Interviewer: The target is reactive intermediate/imine deaminase from Nitrospina sp.: MEMVTGSIEIETEKVLQNLEAILMKDGLNLTHVIKTTVYLSDLGDFSKMNQVYEKFFADNRPARACVQVAALPKGAKVEIDAIAHS

The starting antibody Fv is: VH: QVQLVQSGAEVKKPGASVKVSCKASGYTFTDGLISWVRQAPGQGIEWMGWIEPDSDVTNYAQKVQGRVTMTTDRSTSTAYMDLRSLRSDDTAVYYCARRYYGDSDSDGPYEGMDVWGQGTTVTVSS VL: DVVMTQSPLSLPVTLGQPASISCRSSQSLVGRYARSALNWFQQRPGQSPRRLIYKVSDRASGVPDRFSGSGSGTDFTLKISRVEAEDVGFYYCMQGWLLFYTFGGGTKVEIK

Backbone model:
Amino acid sequence: MEMVTGSIEIETEKVLQNLEAILMKDGLNLTHVIKTTVYLSDLGDFSKMNQVYEKFFADNRPARACVQVAALPKGAKVEIDAIAHS
Amino acid sequence: QVQLVQSGAEVKKPGASVKVSCKASGYTFTDGLISWVRQAPGQGIEWMGWIEPDSDVTNYAQKVQGRVTMTTDRSTSTAYMDLRSLRSDDTAVYYCARRYYGDSDSDGPYEGMDVWGQGTTVTVSS
Amino acid sequence: DVVMTQSPLSLPVTLGQPASISCRSSQSLVGRYARSALNWFQQRPGQSPRRLIYKVSDRASGVPDRFSGSGSGTDFTLKISRVEAEDVGFYYCMQGWLLFYTFGGGTKVEIK
């Protein structure tokens, strides 16, 4: 798992680009996502995270949960899981 | 008015180092990236890396990894590119360019290099 | 590593005629954000580059509407509908996928 550390904007961009790459291996794209779960190490980052997130999901708005966690692997600021349906 | 103003031309000998500055004005310096690129005489553009002033995180191109250090001074809104162990093929014009996160004509973190510095000529000769 | 290949390397054009510059990526830039990763820059003689096009097809502020961009996947095109004398210079495509930037080799546009 490769990660680009940085501000919440850089990390969110990388996480979502990697998600898109994974979906494309299965012949899908972000419009097939029906659910996301956003894990933040600090909920104070929500606004900046969401600014990036909305650009990826501008045409499709999956159901979303966002929660703060005590820590993420390798000191990450954000992780995003998705459920997609073809 | 958004500007990136770079330091003046440098003449260096092989083995020396050069530090080029890039002073930003007219926008929030911490809301973006500063990329450094170079252009050898008569050649195309080569990306060297970027730094994010807010986090001090850097990402360097493979070809310069180990010889380059990019830093910022947030109090003066200035980015620096330090290239060490200079060789004659490092002779180039060096540019800084920003990628801004704000909501002007930029569409966020994908878009890069909307504003460029004027360039700094570095000549490496014996 | 994504390699960007431009053609032609040199493009002599007659004033008032169209010009077309091709840029091909070594890896597909598919997905909705391929648009955001592909940019075009103009470098007039003796000047810094300036951005012409971002998101494949969106003109940057102050860029005349004779410039247009198109393409998807691996193939992208910059068109100048009617070349003017001020359009002389070098044109570069750039991709920024996964926060790594790669420029094409450049295309010299000149008036014949």

Designer: Every structure and binding effect here is computed, not measured.

Interviewer: Numbering sequentially along each chain, the first candidate changes heavy-chain Leu33 to Ala, heavy-chain Arg99 to His and light-chain Trp97 to Gln. The leucine touches target Ile10, the arginine pairs with target Glu13, and the tryptophan grazes target Gln17 and Glu20. Is binding tighter?

Designer: No, it is predicted to be far weaker, so the starting design remains the parent. No reliable pose emerges, though losing the salt bridge plausibly contributes.

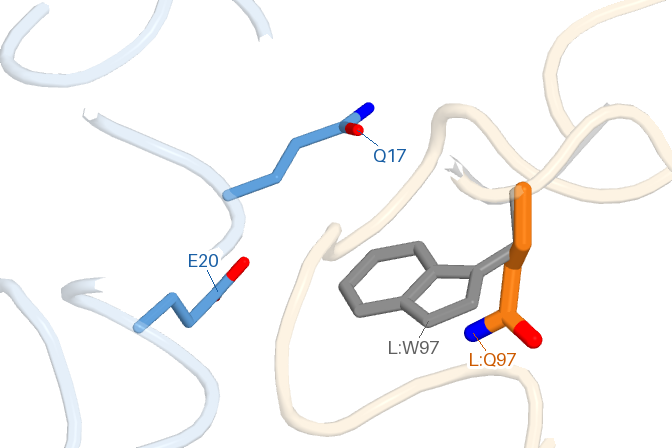
Light-chain Trp97 (gray) to Gln (orange), overlaid on the parent's pose beside target Gln17 and Glu20 (blue). Each close-up shows one of several predicted models, with close polar atoms joined by dashes; the text follows the consensus of the predictions, so the two can differ.

Interviewer: Heavy-chain Asp54 brushes target Ser7, and light-chain Val30 contacts target Met24. Do Asp54 to Lys and Val30 to Ile disrupt association?

Designer: No, predicted association improves, making this the parent. Isoleucine keeps the methionine contact. Lysine rests against target Ser7 and pairs with Glu9, which may outweigh repulsion from nearby target Lys48.

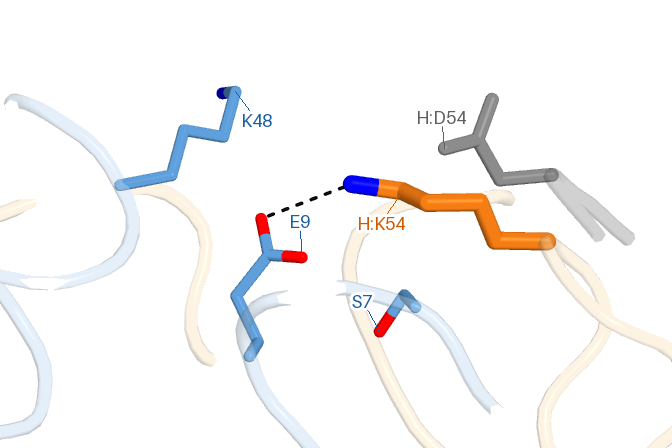
Heavy-chain Asp54 to Lys, with target Ser7, Glu9 and Lys48.

Interviewer: Are heavy-chain Gly102 to Ile, light-chain Ile30 to Leu and light-chain Tyr33 to Lys bad news? The glycine has no steady contact, the isoleucine meets target Met24, and the tyrosine skims target Glu20, Lys55 and Phe56.

Designer: Yes, predicted binding falls. Lysine pairs with target Asp59, but heavy-chain Asp107 loses its backbone hydrogen bond to target Lys55, perhaps offsetting that gain.

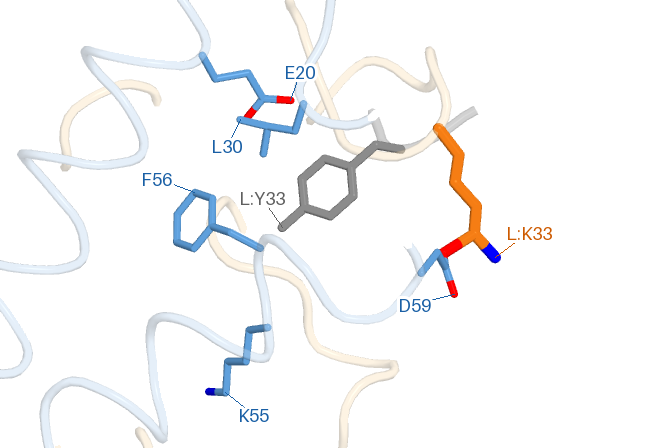
Light-chain Tyr33 to Lys, with target Glu20, Lys55, Phe56 and Asp59.

Interviewer: Where does a candidate with heavy-chain Gly102 to Asn, heavy-chain Tyr110 to Phe and light-chain Gly31 to Asp land? Only the tyrosine has a steady contact, hydrogen-bonding to target Glu20.

Designer: Below the parent in predicted binding. Phenylalanine lies against target Glu13, Lys55 and Phe56, but lacks the hydroxyl for that bond, which may contribute.

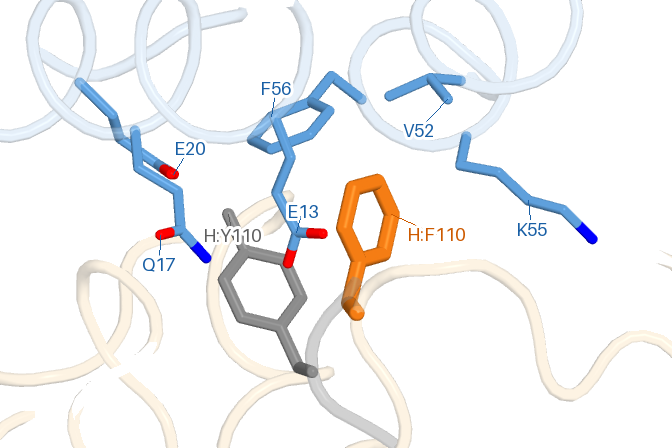
Heavy-chain Tyr110 to Phe, with target Glu13, Glu20, Lys55 and Phe56.

Interviewer: Would heavy-chain Val57 to Glu, light-chain Arg32 to Gly and light-chain Phe100 to Ser make binding weaker or stronger? The valine touches target Thr5 and Gly6, the arginine grazes target Thr31 and Asp59, and the phenylalanine has no steady partner.

Designer: Stronger, the prediction says, and all three carry forward. Glutamate hydrogen-bonds to target Thr5 and pairs with Lys14, while the glycine backbone bonds to target Glu20. These polar contacts probably help.

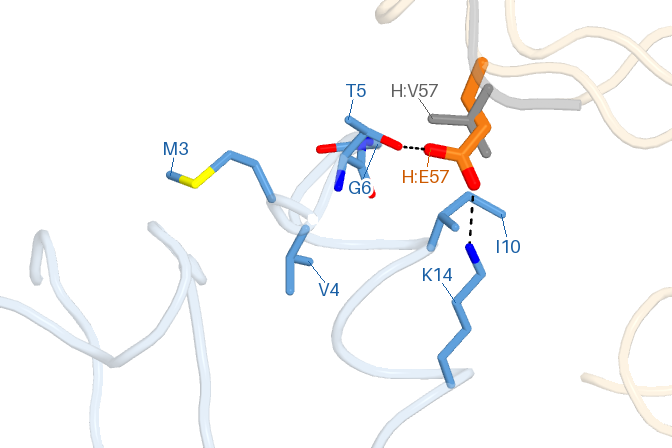
Heavy-chain Val57 to Glu, with target Thr5, Gly6 and Lys14.

Interviewer: Heavy-chain Asp107 bonds through its backbone to target Lys55. Does Asp107 to Gln outperform the parent?

Designer: No, predicted performance is on par, and the parent stays. The bond survives, presumably because it needs no particular side chain.

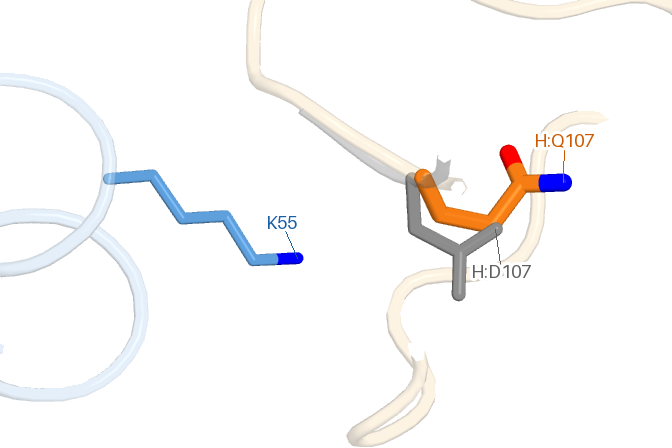
Heavy-chain Asp107 to Gln, with target Lys55.

Interviewer: Take heavy-chain Arg99 to Gly, light-chain Gly32 to Asn and light-chain Tyr33 to Trp. The arginine pairs with target Glu13, the glycine bonds to target Glu20, and the tyrosine bonds to the target backbone from Phe56 to Ala58. Is binding tighter?

Designer: No, predicted binding is much weaker. With three polar contact sites changed and no dependable pose, the cause stays uncertain.

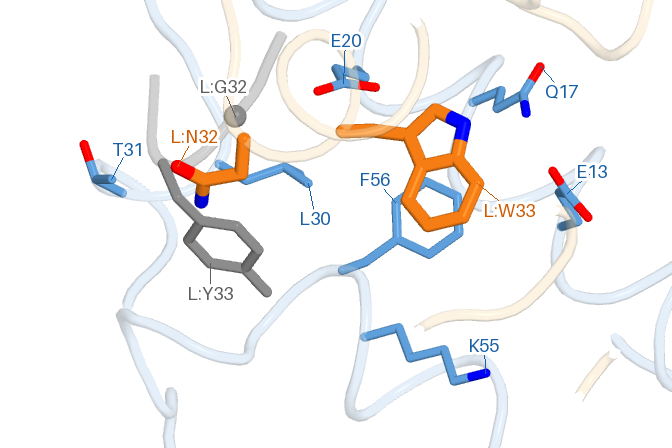
Light-chain Tyr33 to Trp and Gly32 to Asn, overlaid on the parent's pose near target Glu20 and Phe56.

Interviewer: Do heavy-chain Glu57 to Arg and light-chain Leu98 to Gly disrupt association? The glutamate engages target Thr5, Gly6 and Lys14, and the leucine holds target Gln17 through packing and a backbone bond.

Designer: Yes, modelled association suffers. Arginine keeps only target Gly6, and glycine hardly reaches Gln17. Both the charge reversal and the lost packing likely hurt.

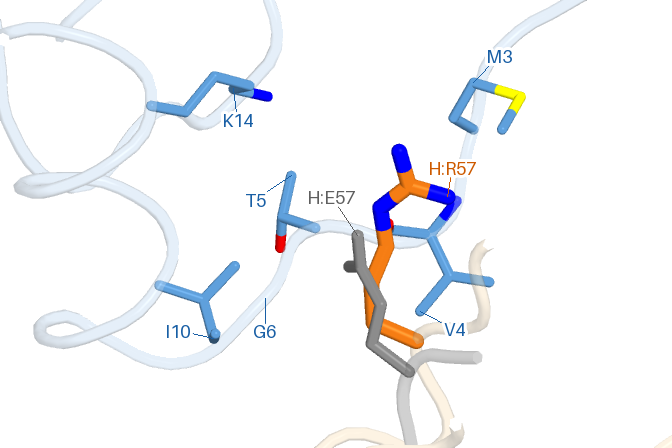
Heavy-chain Glu57 to Arg, with target Thr5, Gly6 and Lys14.

Interviewer: Are heavy-chain Gly102 to Leu, heavy-chain Tyr110 to Ile and light-chain Leu99 to Phe bad news? The glycine grazes target Gln51, the tyrosine engages target Gln17 and Glu20, and the leucine covers target Ile10, Glu13 and Lys14.

Designer: Yes, for predicted binding. Phenylalanine adds a contact with target Gln17, but isoleucine sits against target Glu13 without the Glu20 hydrogen bond, a possible cause.

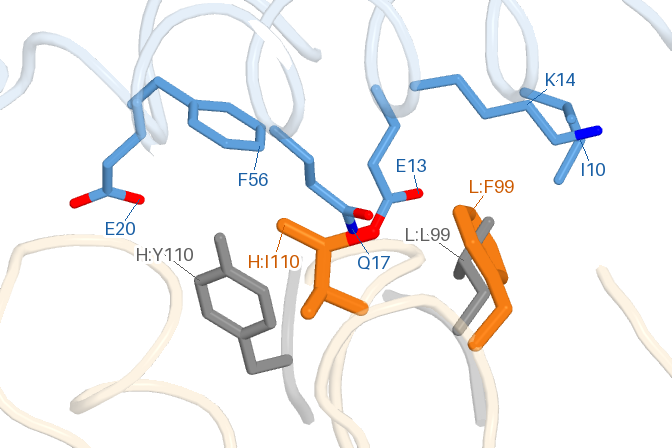
Light-chain Leu99 to Phe and heavy-chain Tyr110 to Ile, with target Ile10, Glu13, Gln17 and Glu20.

Interviewer: Where does reverting heavy-chain Lys54 to Asp, heavy-chain Glu57 to Val and light-chain Ile30 to Val land? The charged residues pair with target Glu9 and Lys14, and the isoleucine brushes target Met24.

Designer: Below the parent, as computed. Both salt bridges vanish, suggesting that matching these target charges matters.

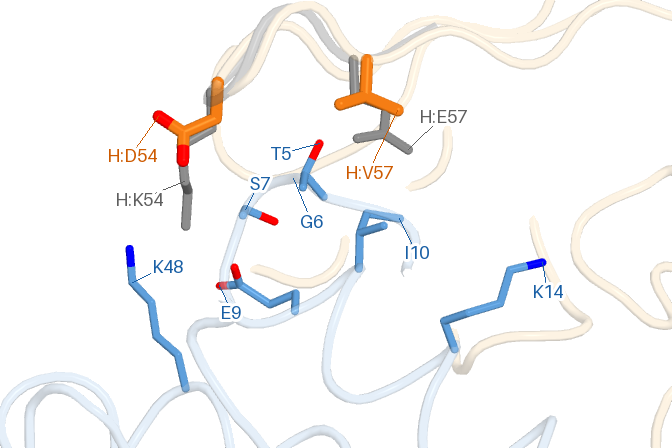
Heavy-chain Glu57 to Val and Lys54 to Asp, with target Gly6, Ser7, Glu9 and Lys14.

Interviewer: Consider heavy-chain Asp31 to Gln, heavy-chain Gly102 to Trp and light-chain Leu98 to Thr. The aspartate pairs with target Lys48 near Glu9, the glycine skims target Gln51, and the leucine holds target Gln17. Weaker or stronger?

Designer: Much weaker, by prediction. The pose shifts, the new residues make only glancing contact, and heavy-chain Tyr110 loses its bond to target Glu20. No single mutation can be blamed.

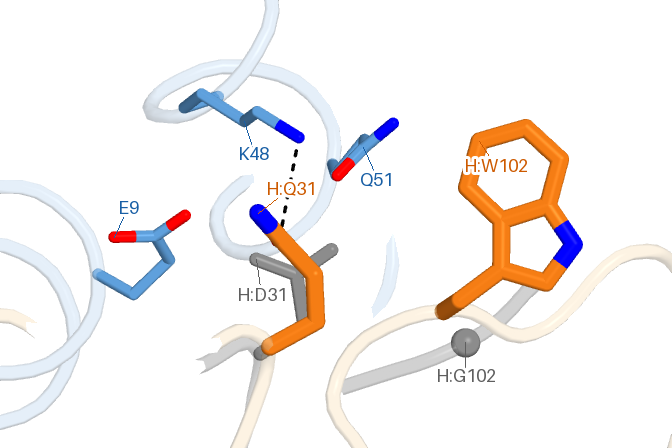
Heavy-chain Gly102 to Trp and Asp31 to Gln, with target Glu9, Lys48 and Gln51.

Interviewer: Heavy-chain Arg99 pairs with target Glu13, and light-chain Leu99 covers target Ile10, Glu13 and Lys14. Does combining Arg99 to Ile with Leu99 to Phe outperform the parent?

Designer: No, it is predicted to underperform badly, with no trustworthy pose. An earlier candidate with this phenylalanine keeps a pose, so suspicion falls on losing the arginine.

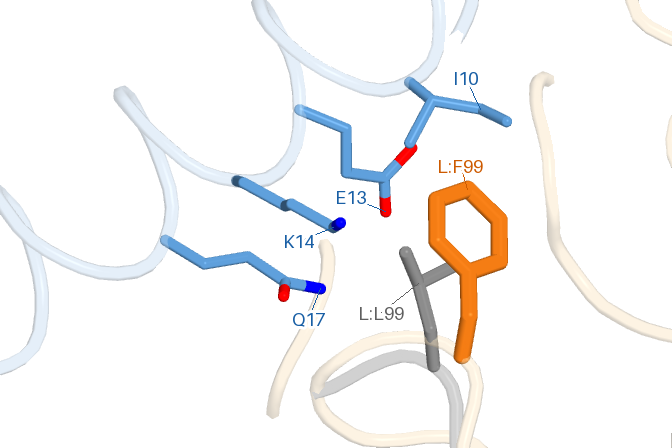
Light-chain Leu99 to Phe, with target Ile10, Glu13, Lys14 and Gln17.

Interviewer: Do heavy-chain Tyr101 to Phe and light-chain Tyr33 to Arg tighten binding? The first tyrosine contacts target Glu9 and Gln51, and the second lies along target Phe56 to Asp59.

Designer: No, computed binding is far weaker. Phenylalanine touches target Glu9 and Ile10, and arginine pairs with target Glu20, which heavy-chain Tyr110 releases. That salt bridge apparently cannot replace the lost packing and hydrogen bonds.

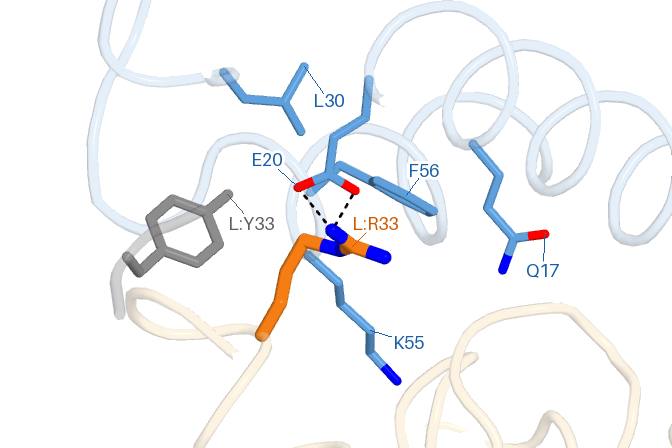
Light-chain Tyr33 to Arg, with the parent overlaid on the new pose near target Glu20 and Phe56.

Interviewer: Heavy-chain Pro109 rests on target Phe56. Does Pro109 to Tyr disrupt association?

Designer: No, predicted association improves, giving a new parent. The new ring and heavy-chain Tyr110 both lie against target Lys55. Aromatic packing along lysine's long side chain may outweigh the two hydrogen bonds lost nearby.

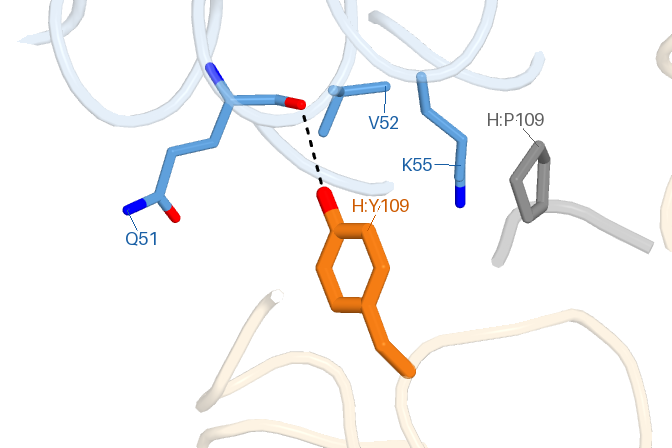
Heavy-chain Pro109 to Tyr, with the previous parent overlaid on the new pose near target Gln51, Val52 and Lys55.

Interviewer: Are heavy-chain Glu57 to Val and Tyr109 to Leu bad news? The glutamate engages target Gly6 and Lys14, and the tyrosine meets target Lys55.

Designer: Yes, predicted binding drops sharply. Valine touches target Thr5 and Gly6 but cannot form the salt bridge, and leucine finds no steady contact. Both losses may count.

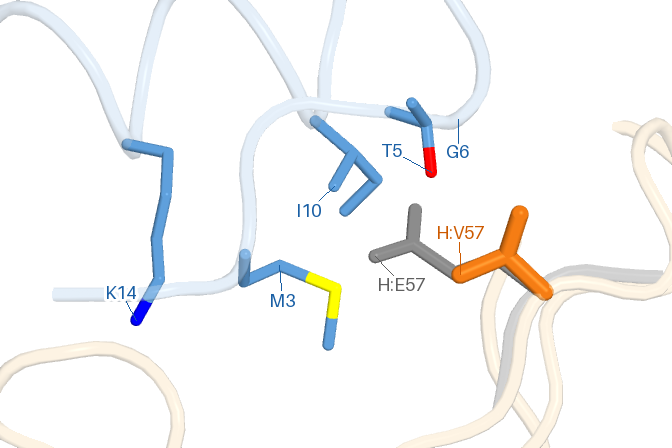
Heavy-chain Glu57 to Val, with target Thr5, Gly6 and Lys14.

Interviewer: Where do the heavy-chain mutations Leu33 to Thr, Tyr109 to Pro and Glu111 to Tyr land? The leucine touches target Ile10, the tyrosine meets target Lys55, and the glutamate sits near target Glu13.

Designer: Above the parent in predicted binding, so they carry forward. The new residues make little contact themselves. However, heavy-chain Trp50 now meets target Ile10, heavy-chain Tyr110 bonds to target Glu13, and light-chain Trp97 bonds to target Glu20. Relieving repulsion between the glutamates is a plausible reason.

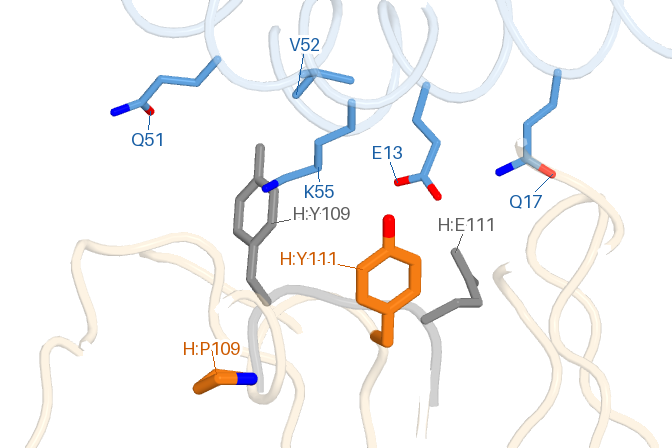
Heavy-chain Tyr109 to Pro and Glu111 to Tyr, with target Glu13 and Lys55.

Interviewer: Take heavy-chain Tyr110 to Arg, light-chain Ala34 to Leu and light-chain Leu98 to Ile. The tyrosine engages target Glu13 and Lys55, the alanine target Glu20 and Met24, and the leucine target Gln17. Weaker or stronger?

Designer: Weaker, as modelled. Arginine pairs with target Glu20, but light-chain positions 33, 34, 97 and 98 lose hydrogen bonds, probably a poor trade.

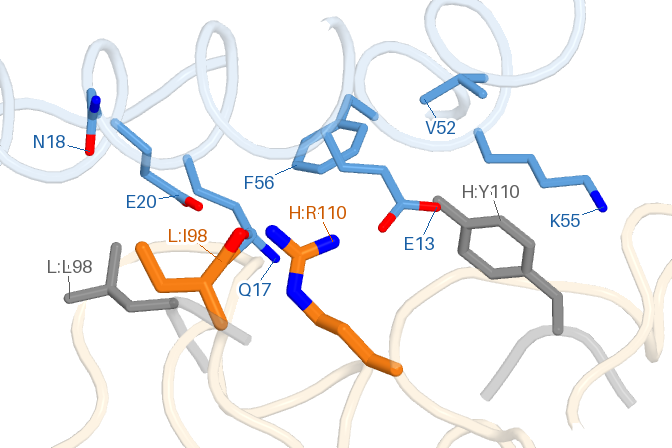
Light-chain Leu98 to Ile and heavy-chain Tyr110 to Arg, with target Glu13, Gln17 and Glu20.

Interviewer: Does a candidate with heavy-chain Glu52 to Gln, Glu57 to Val and Tyr111 to Glu outperform the parent? The first glutamate hydrogen-bonds to target Ser7, the second engages target Thr5, Gly6 and Lys14, and the tyrosine grazes target Lys55.

Designer: No, predicted binding is far worse, with no reliable pose. Lost polar contacts and renewed repulsion near target Glu13 could both contribute.

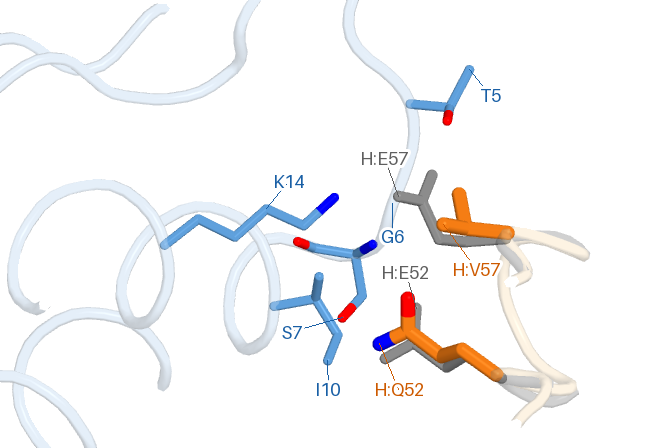
Heavy-chain Glu52 to Gln and Glu57 to Val, overlaid on the parent's pose near target Thr5, Ser7 and Lys14.

Interviewer: Which design is best overall?

Designer: The current parent, predicted to bind far better than the start, with a confidently modelled interface. It carries heavy-chain Thr33, Lys54, Glu57 and Tyr111, and light-chain Ile30, Gly32 and Ser100: VH: QVQLVQSGAEVKKPGASVKVSCKASGYTFTDGTISWVRQAPGQGIEWMGWIEPKSDETNYAQKVQGRVTMTTDRSTSTAYMDLRSLRSDDTAVYYCARRYYGDSDSDGPYYGMDVWGQGTTVTVSS VL: DVVMTQSPLSLPVTLGQPASISCRSSQSLIGGYARSALNWFQQRPGQSPRRLIYKVSDRASGVPDRFSGSGSGTDFTLKISRVEAEDVGFYYCMQGWLLSYTFGGGTKVEIK

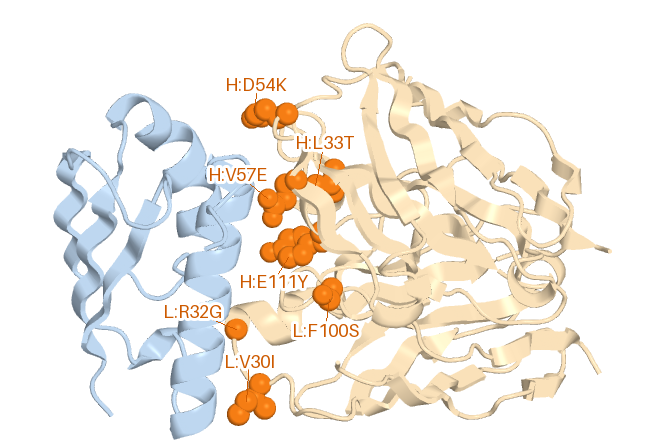
The final complex, with the target pale blue, the binder pale orange and changed side chains as orange spheres.

Interviewer: What does this target want from a binder?

Designer: The predictions favor matched charges: heavy-chain Lys54, Glu57 and Arg99 opposite target Glu9, Lys14 and Glu13, respectively. Heavy-chain Glu52 and Glu57 also hydrogen-bond to the target loop from Thr5 to Ser7.

For packing, they favor heavy-chain Trp50 and Tyr101 and light-chain Leu99 around target Ile10, with light-chain Leu98 on target Gln17. Tyrosines at heavy-chain 110 and light-chain 33 combine packing with hydrogen bonds, while light-chain Trp97 and the backbone of light-chain residues 32 to 34 hold target Glu20.

They disfavor removing heavy-chain Arg99 or Glu57, placing an acid at heavy-chain 111, and trading those two tyrosines for new salt bridges. Most mutations come in groups, so these individual preferences remain inferences.